Changing a minibinder against ribonuclease P protein

The target is the ribonuclease P protein component from the Microgenomates group.

Target sequence: MLPKKNRLTLKADFQTVLKQGKIQHAKYYAFSCVLTEAPEKKVGIIVSNKISKKAVERNKIRRAARAAAQEMLENLPNGILGVFLAKPQANLQTHGVLNKDAREVLKKVV

Starting binder sequence: SEEELNIAKELAKEYGLSEKALEAYKEYLKKNYGASEEEVAMALYFYAIKYAVLNGEDPDDDD

Predicted structure:
Amino acid sequence: MLPKKNRLTLKADFQTVLKQGKIQHAKYYAFSCVLTEAPEKKVGIIVSNKISKKAVERNKIRRAARAAAQEMLENLPNGILGVFLAKPQANLQTHGVLNKDAREVLKKVV
Amino acid sequence: SEEELNIAKELAKEYGLSEKALEAYKEYLKKNYGASEEEVAMALYFYAIKYAVLNGEDPDDDD
């Protein structure tokens, strides 16, 4: 799993990334990110409860994105703060399909 | 997509983003960028998500 130190958790950081970030798209995810001068890499994920009322389905979408971030962490730019935004069509997709898509969008910021 | 539009409208209603504001943004995108219906739907979806996060929705609700 993505280490806790690499998770974006502060609401203010989410707001900054959403306001100022450059956005990239794949089929099931978008990814918005900014580059800071700090060395830390932090990634968060937004999955609207309007996509699914079932927490199990939302958590599946979150975990696939976090797995992609963990797999590509070394390749991400130093100082990246990024946020995955799930698209509605991510609902009911398998982990493998979602993970592949999340990796595709991350490749666009490497 | 039609789901993106529906969710944008639902979020707007929940967090107080007016229908007029959504329509104005849609008109802006069509007029200034020639946005397709698909592009408009996606833009409205993300606009509503951003608005929801800025107006109190917790962006991270699992662990």

All structures and outcomes here are computed predictions, and none comes from a binding measurement.

1. The first mutant changes binder Ile7 to Phe and Ile49 to Phe. Ile7, in helix 1, rests against target Lys50, Ile51 and Pro88, while Ile49, in helix 3, grazes target Ile46, Ser48 and Leu85. The result is a large predicted loss. No reliable pose emerges, perhaps because one or both rigid rings are too bulky to fit.

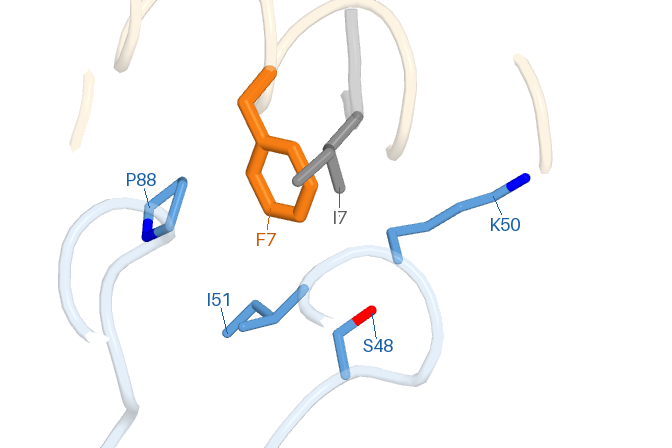
Ile7 to Phe near target Lys50, Ile51 and Pro88, with the old side chain gray, the new one orange and target residues blue. Throughout, dashed lines are the polar contacts of just the one model drawn; only those that persist from model to model count as bonds in the text.

2. Binder Leu11 to Asn, Val53 to Pro and Asp62 to Pro come together. Leu11 lies against target Lys50, Val53 meets target Leu18, and Asp62, in the tail loop, forms a salt bridge with target Arg66. The mutant underperforms badly in silico and cannot be placed with confidence. Proline lacks the backbone NH that helices rely on, so Pro53 is one plausible cause.

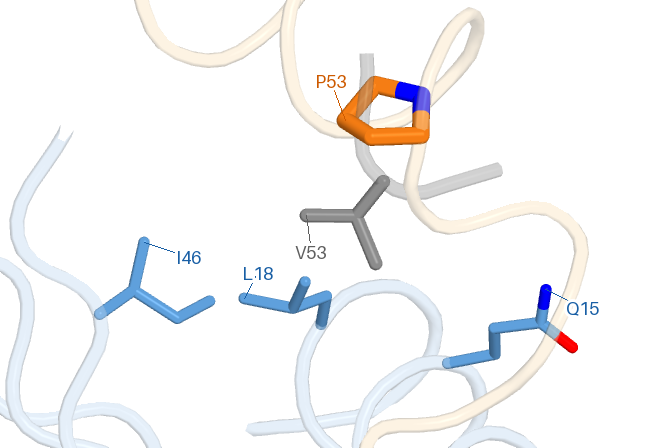
Val53 to Pro near target Gln15, Leu18 and Ile46, with the mutant laid onto the earlier pose.

3. Binder Ile7 to Thr is paired with Glu10 to Pro. Both original residues touch target Lys50 from helix 1. Predicted affinity decreases sharply, and again there is no dependable pose. Threonine offers less nonpolar surface and proline may kink the helix, so either could be responsible.

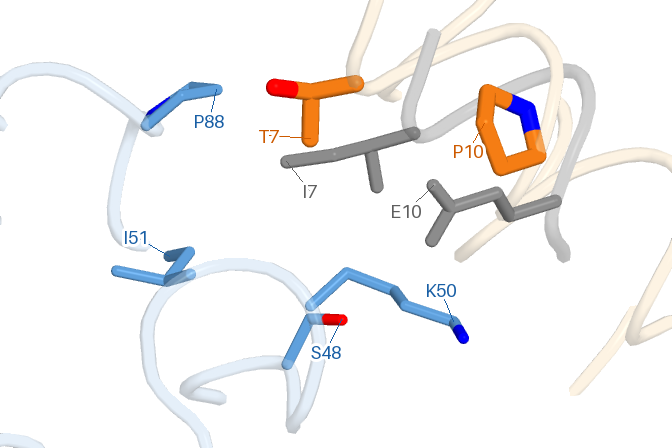
Ile7 to Thr and Glu10 to Pro near target Lys50, Ile51 and Pro88.

4. This mutant changes binder Glu3 to Met, Glu4 to Asp and Glu57 to Met. The first two sit against target Pro88, and Glu57, in the tail, skims target Lys11. The modelled interface improves, making this the working design. Met3 and Asp4 stay on Pro88, and Met57 also brushes target Ile46 and Ser48. Methionine may suit the nonpolar proline and isoleucine better than glutamate does, though no change is tested alone.

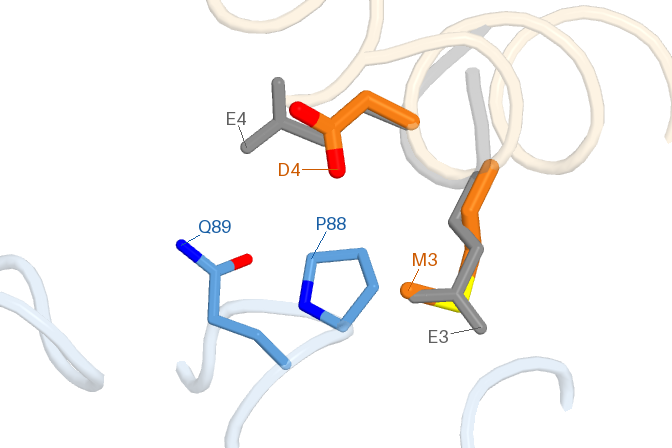
Glu3 to Met and Glu4 to Asp beside target Pro88 and Gln89.

5. Binder Leu11 to Asn is combined with Val53 to Met, replacing side chains that touch target Lys50 and Leu18, respectively. A large predicted loss follows. Asn11 hardly reaches Lys50. Met53 spreads onto target Phe14 and Ile46 and its backbone hydrogen-bonds to target Gln15, but binder Pro59 loses Ile46. The likely costs are weaker packing at position 11 and crowding around 53.

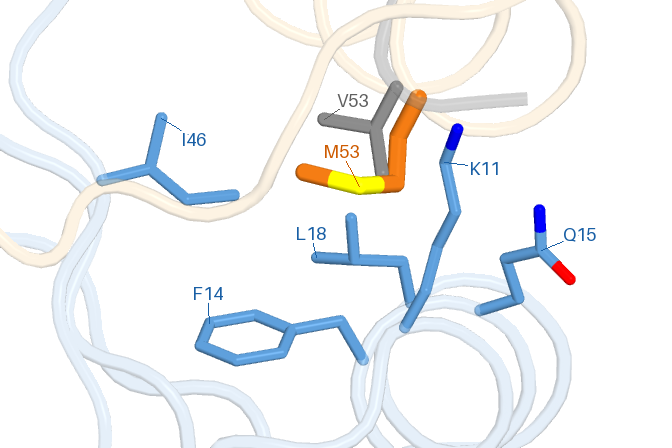
Val53 to Met among target Phe14, Gln15, Leu18 and Ile46.

6. Binder Glu14 to Leu and Asp60 to Asn each remove a negative charge. Glu14 forms a salt bridge with target Lys50, and Asp60 now lies against target Phe14. The modelled interface deteriorates. Leu14 only skims Lys50, while Asn60 keeps Phe14 and hydrogen-bonds to the backbone of target Thr9. That bond probably cannot repay the loss of charge facing so basic a target.

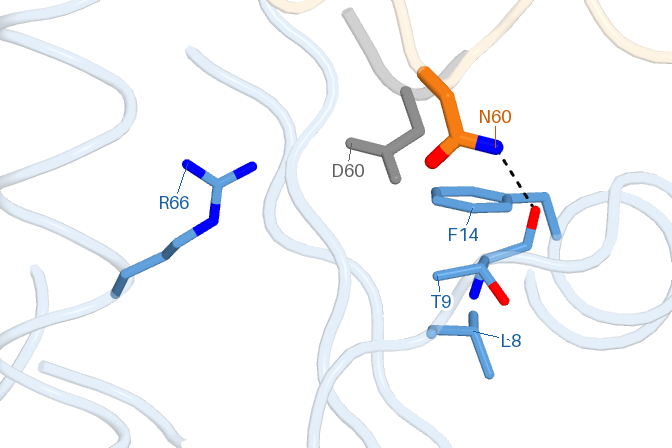
Asp60 to Asn near target Thr9, Phe14 and Arg66.

7. The binder changes are Ile7 to Phe, Leu11 to Lys and Ile49 to His. Ile7 and Leu11 flank target Lys50, Ile7 also meets target Pro88, and Ile49 lightly touches target Ile46, Ser48 and Leu85. Predicted affinity decreases steeply, leaving no trustworthy pose. Rings again occupy positions 7 and 49, and the new lysine may also repel target Lys50.

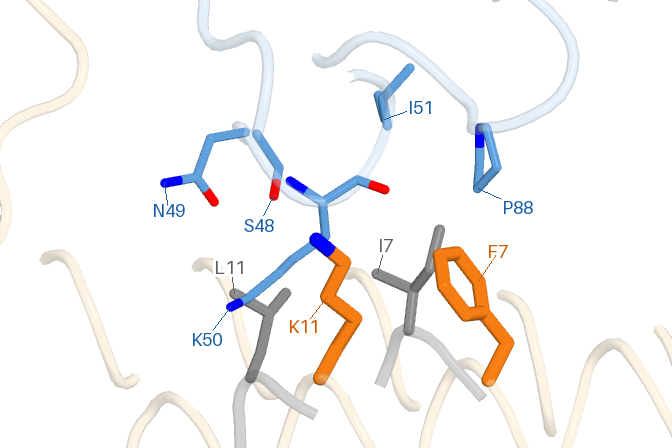
Ile7 to Phe and Leu11 to Lys near target Lys50 and Pro88, with the mutant laid onto the earlier pose.

8. Binder Tyr45 to Leu accompanies Asp61 to Ser and Asp63 to Glu. From helix 3, Tyr45 hydrogen-bonds to the backbone of target Ala86 and leans on target Pro88. Asp61 pairs with target Arg62, and Asp63 grazes target Asn59 and Arg62. This mutant underperforms in silico by a wide margin. Leu45 keeps Pro88 but has no group to bond with Ala86, and Ser61 trades a salt bridge for a backbone hydrogen bond. Either loss could matter.

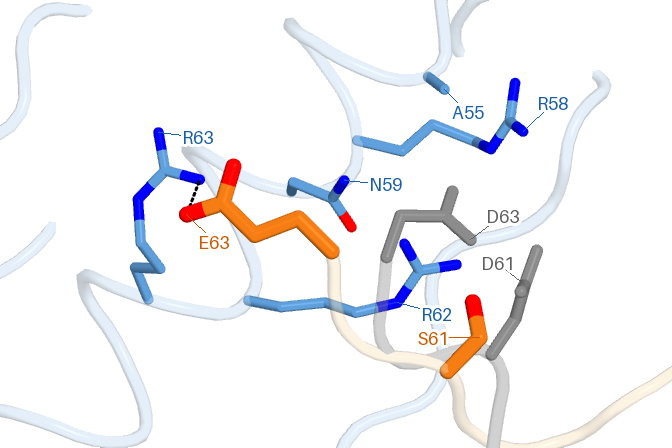
Asp61 to Ser and Asp63 to Glu near target Asn59 and Arg62.

9. Next come binder Tyr45 to Trp, Leu54 to Asn and Asp63 to Phe. Tyr45 engages target Ala86 and Pro88, Leu54 lies across target Gln15 and Lys19, and Asp63 makes only glancing contacts. The outcome is a predicted loss. Trp45 keeps the Ala86 bond and extends to target Ser48, Lys50 and Ile51, but binder Met3 loses Pro88. Asn54 hydrogen-bonds to Gln15 in place of packing, and Phe63 finds little to touch. The lost packing and charge may outweigh the bigger ring's reach.

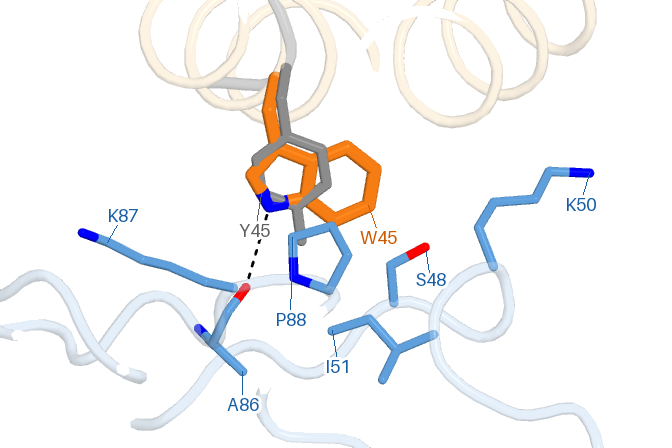
Tyr45 to Trp near target Lys50, Ile51, Ala86 and Pro88.

10. Binder Met3 to Tyr, Lys50 to Trp and Pro59 to Phe all introduce aromatic rings. Met3 touches target Pro88, the binder's own Lys50 touches target Leu18, and Pro59 sits on target Phe14 and Ile46. The modelled interface deteriorates greatly. All these contacts survive, and Phe59 adds target Lys11, so the contacts do not explain the drop.

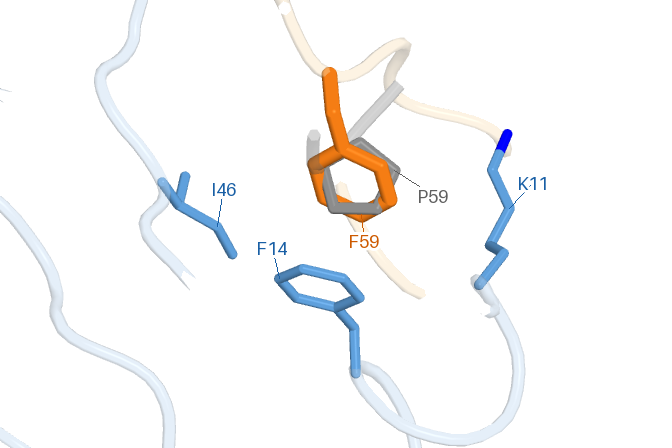
Pro59 to Phe beside target Lys11, Phe14 and Ile46.

11. Binder Met42 to Glu is tried with Pro59 to Ala. Met42, in helix 3, rests on target Lys87, and Pro59 covers target Phe14 and Ile46. Predicted affinity is essentially unchanged, and the working design stays. Glu42 forms a salt bridge with Lys87, while Ala59 loses Ile46 and binder Lys50 leaves target Leu18. Better charge pairing and poorer packing may cancel.

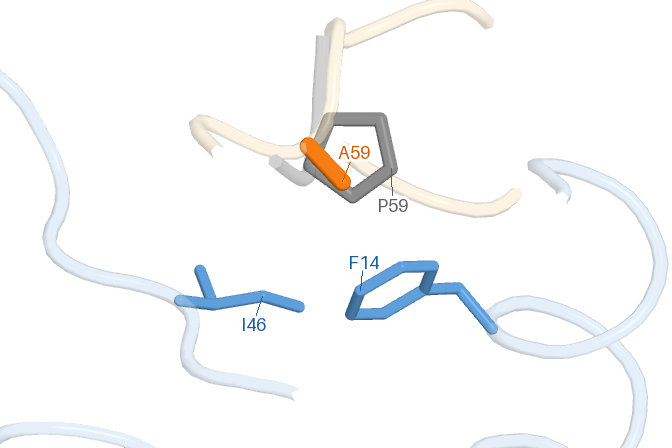
Pro59 to Ala beside target Phe14 and Ile46.

12. This mutant changes binder Val53 to Ile and Met57 to Val. Val53 contacts target Leu18, and Met57 brushes target Lys11, Ile46 and Ser48. It underperforms in silico. Ile53 adds target Phe14, Gln15 and Ile46, but Val57 holds no lasting contact, and binder Glu10 slips off target Lys50. The larger residue at 53 may shift the binder, at a cost that new tail salt bridges to target Lys11 and Arg62 do not offset.

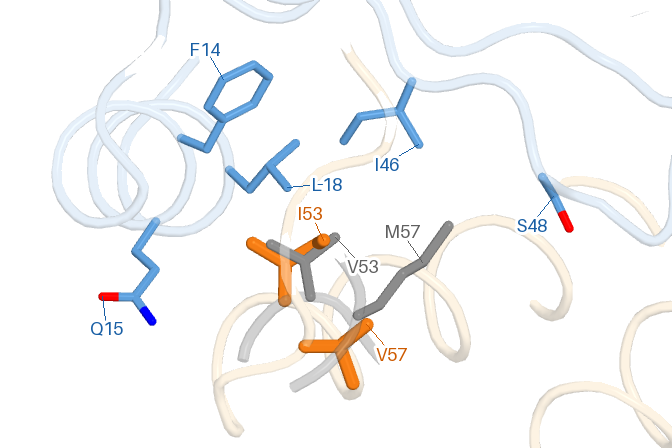
Val53 to Ile and Met57 to Val near target Phe14, Leu18, Ile46 and Ser48.

13. Binder Val53 to Leu is joined by Asp60 to Gly, replacing residues that touch target Leu18 and Phe14, respectively. Predicted affinity decreases. Leu53 reaches Phe14 and target Gln15 as well as Leu18, and Gly60 makes a backbone hydrogen bond to target Arg62. Glycine removes a charge and may loosen the tail. Enlarging residue 53 has again added contacts without a gain, which suggests valine fills the space well enough.

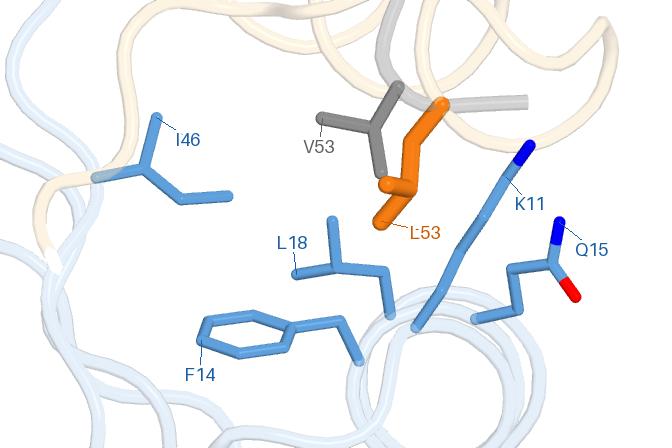
Val53 to Leu among target Phe14, Gln15 and Leu18.

14. In the binder's tail, Pro59 to Val is paired with Asp61 to Glu. Pro59 sits on target Phe14 and Ile46, and Asp61 forms a salt bridge with target Arg62. This mutant outperforms the working design in silico and replaces it. Val59 keeps both nonpolar partners and adds target Lys11, while Glu61 only grazes target Arg62 and Arg66, and binder Asp63 settles against target Ala55. Valine may be a good fit between alanine and phenylalanine in size, although the credit cannot be divided.

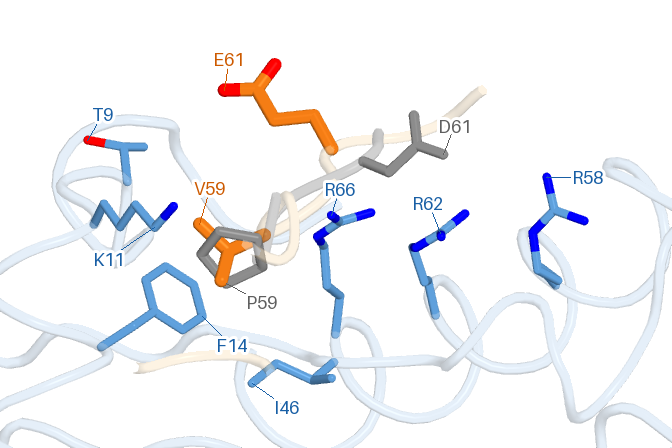
Pro59 to Val and Asp61 to Glu near target Lys11, Phe14, Ile46, Arg62 and Arg66.

15. Binder Ile7 to Met comes with binder Lys50 to Arg. Ile7 touches target Lys50 and Pro88, and the binder lysine touches target Leu18. The pair gives a predicted loss. Met7 adds target Ile51 and Arg50 adds target Lys19, so missing contacts are not the explanation. Methionine's flexibility may be costly, or arginine may sit too close to the positive Lys19.

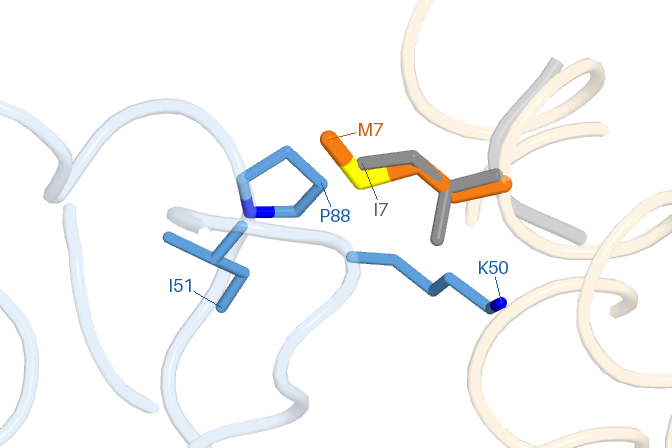
Ile7 to Met near target Lys50, Ile51 and Pro88.

16. The changes are binder Glu10 to Asp and Phe46 to Asp. Glu10 lies along target Lys50, and Phe46, in helix 3, nestles among target His25, Ala30, Leu85 and Lys87. The modelled interface deteriorates severely, with no convincing pose. Putting a small charged group on this largely nonpolar patch of strands is the likelier cause, though shortening residue 10 may contribute.

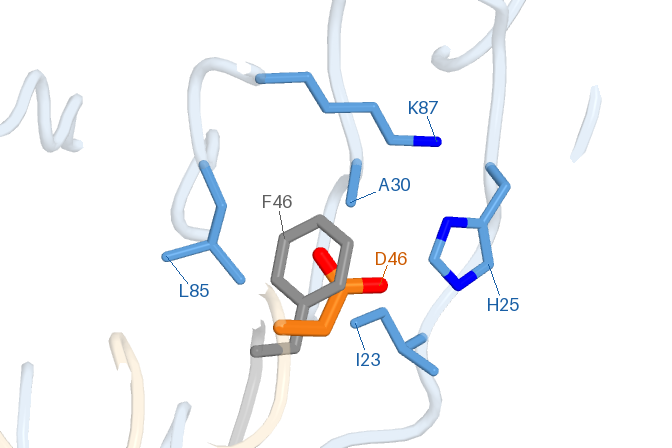
Phe46 to Asp among target His25, Ala30, Leu85 and Lys87.

17. Binder Met42 to Glu returns, now with Ile49 to Leu. Met42 rests on target Lys87, and Ile49 just reaches target Ser48 and Leu85. Predicted affinity increases, and both changes enter the working design. Glu42 forms a salt bridge with Lys87, and Leu49 sits firmly on Leu85. Binder Ile7, Val53 and Met57 also settle onto target Ile51, Ile46 and Ser48, respectively. Leucine's different branching may seat helix 3 without the bulk of a ring, but the salt bridge may help too.

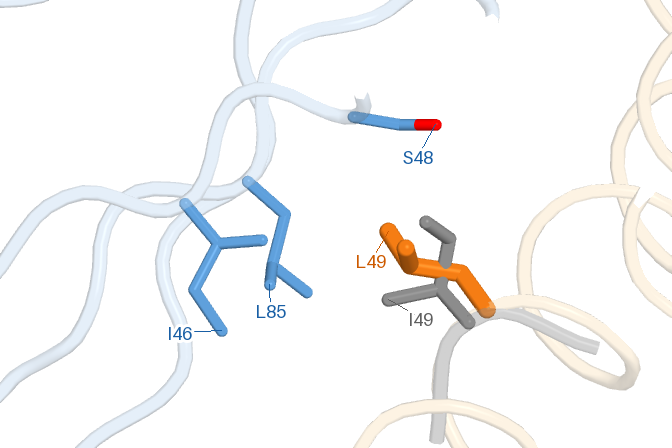
Ile49 to Leu near target Ile46, Ser48 and Leu85.

18. Binder Lys9 to Arg is combined with Asp60 to Gly. Lys9 has no lasting target contact, and Asp60 now only skims target Arg62. The mutant underperforms in silico. Arg9 likewise touches nothing steadily. The Gly60 backbone hydrogen-bonds to target Val47 and Arg62, but binder Ile7 and Glu10 lose target Lys50, and Ile7 also loses Ile51. Every mutant lacking Asp60 has fared worse, hinting that its charge helps even without close contact.

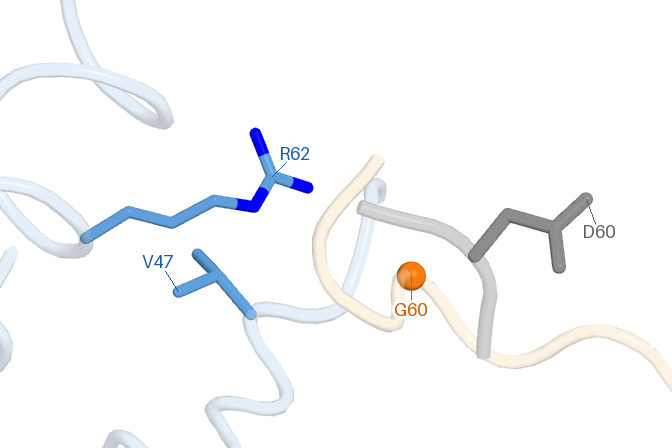
Asp60 to Gly near target Val47 and Arg62, with the old binder laid onto the new pose.

The best design overall is mutant 17, a large predicted gain over the start. It has a confidently modelled interface and carries Met3, Asp4, Glu42, Leu49, Met57, Val59 and Glu61.

Final binder sequence: SEMDLNIAKELAKEYGLSEKALEAYKEYLKKNYGASEEEVAEALYFYALKYAVLNGMDVDEDD

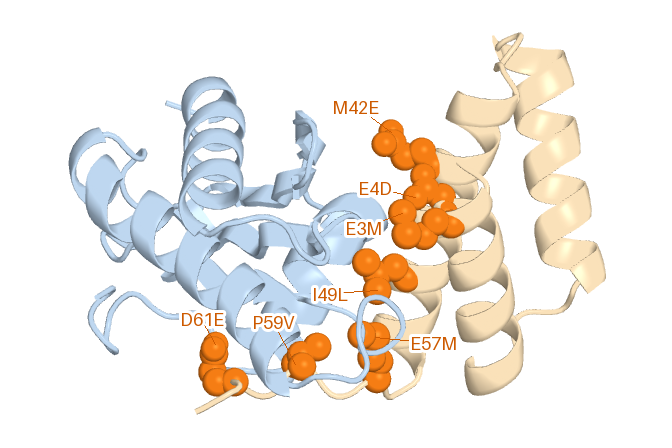
The final complex, with the target pale blue, the binder pale orange and side chains that differ from the start as orange spheres.

The predictions favor a binder with well-fitted nonpolar side chains bordered by acidic ones, though every lesson comes from combined changes. In helix 3, they favor Phe46 on target His25, Ala30 and Leu85, Leu49 on Leu85, a compact Val53 on Leu18 and Ile46, and Leu54 on Gln15 and Lys19. Binder Tyr45 supplies a ring against target Pro88 and a hydrogen bond to the Ala86 backbone. Binder Ile7 and Leu11 give aliphatic packing around target Lys50, and Val59 covers target Phe14 and Ile46.

Acidic binder residues suit the basic rim: Glu14 pairs with target Lys50, Glu42 with Lys87, and Glu61 and Asp62 with Arg66 in the final model. The predictions argue against helix prolines, rings at binder positions 7 and 49, larger residues at 53, polar replacements at 11 and 46, and removing acids from the tail. Extra contacts often accompany a predicted loss, so they are a poor guide on their own.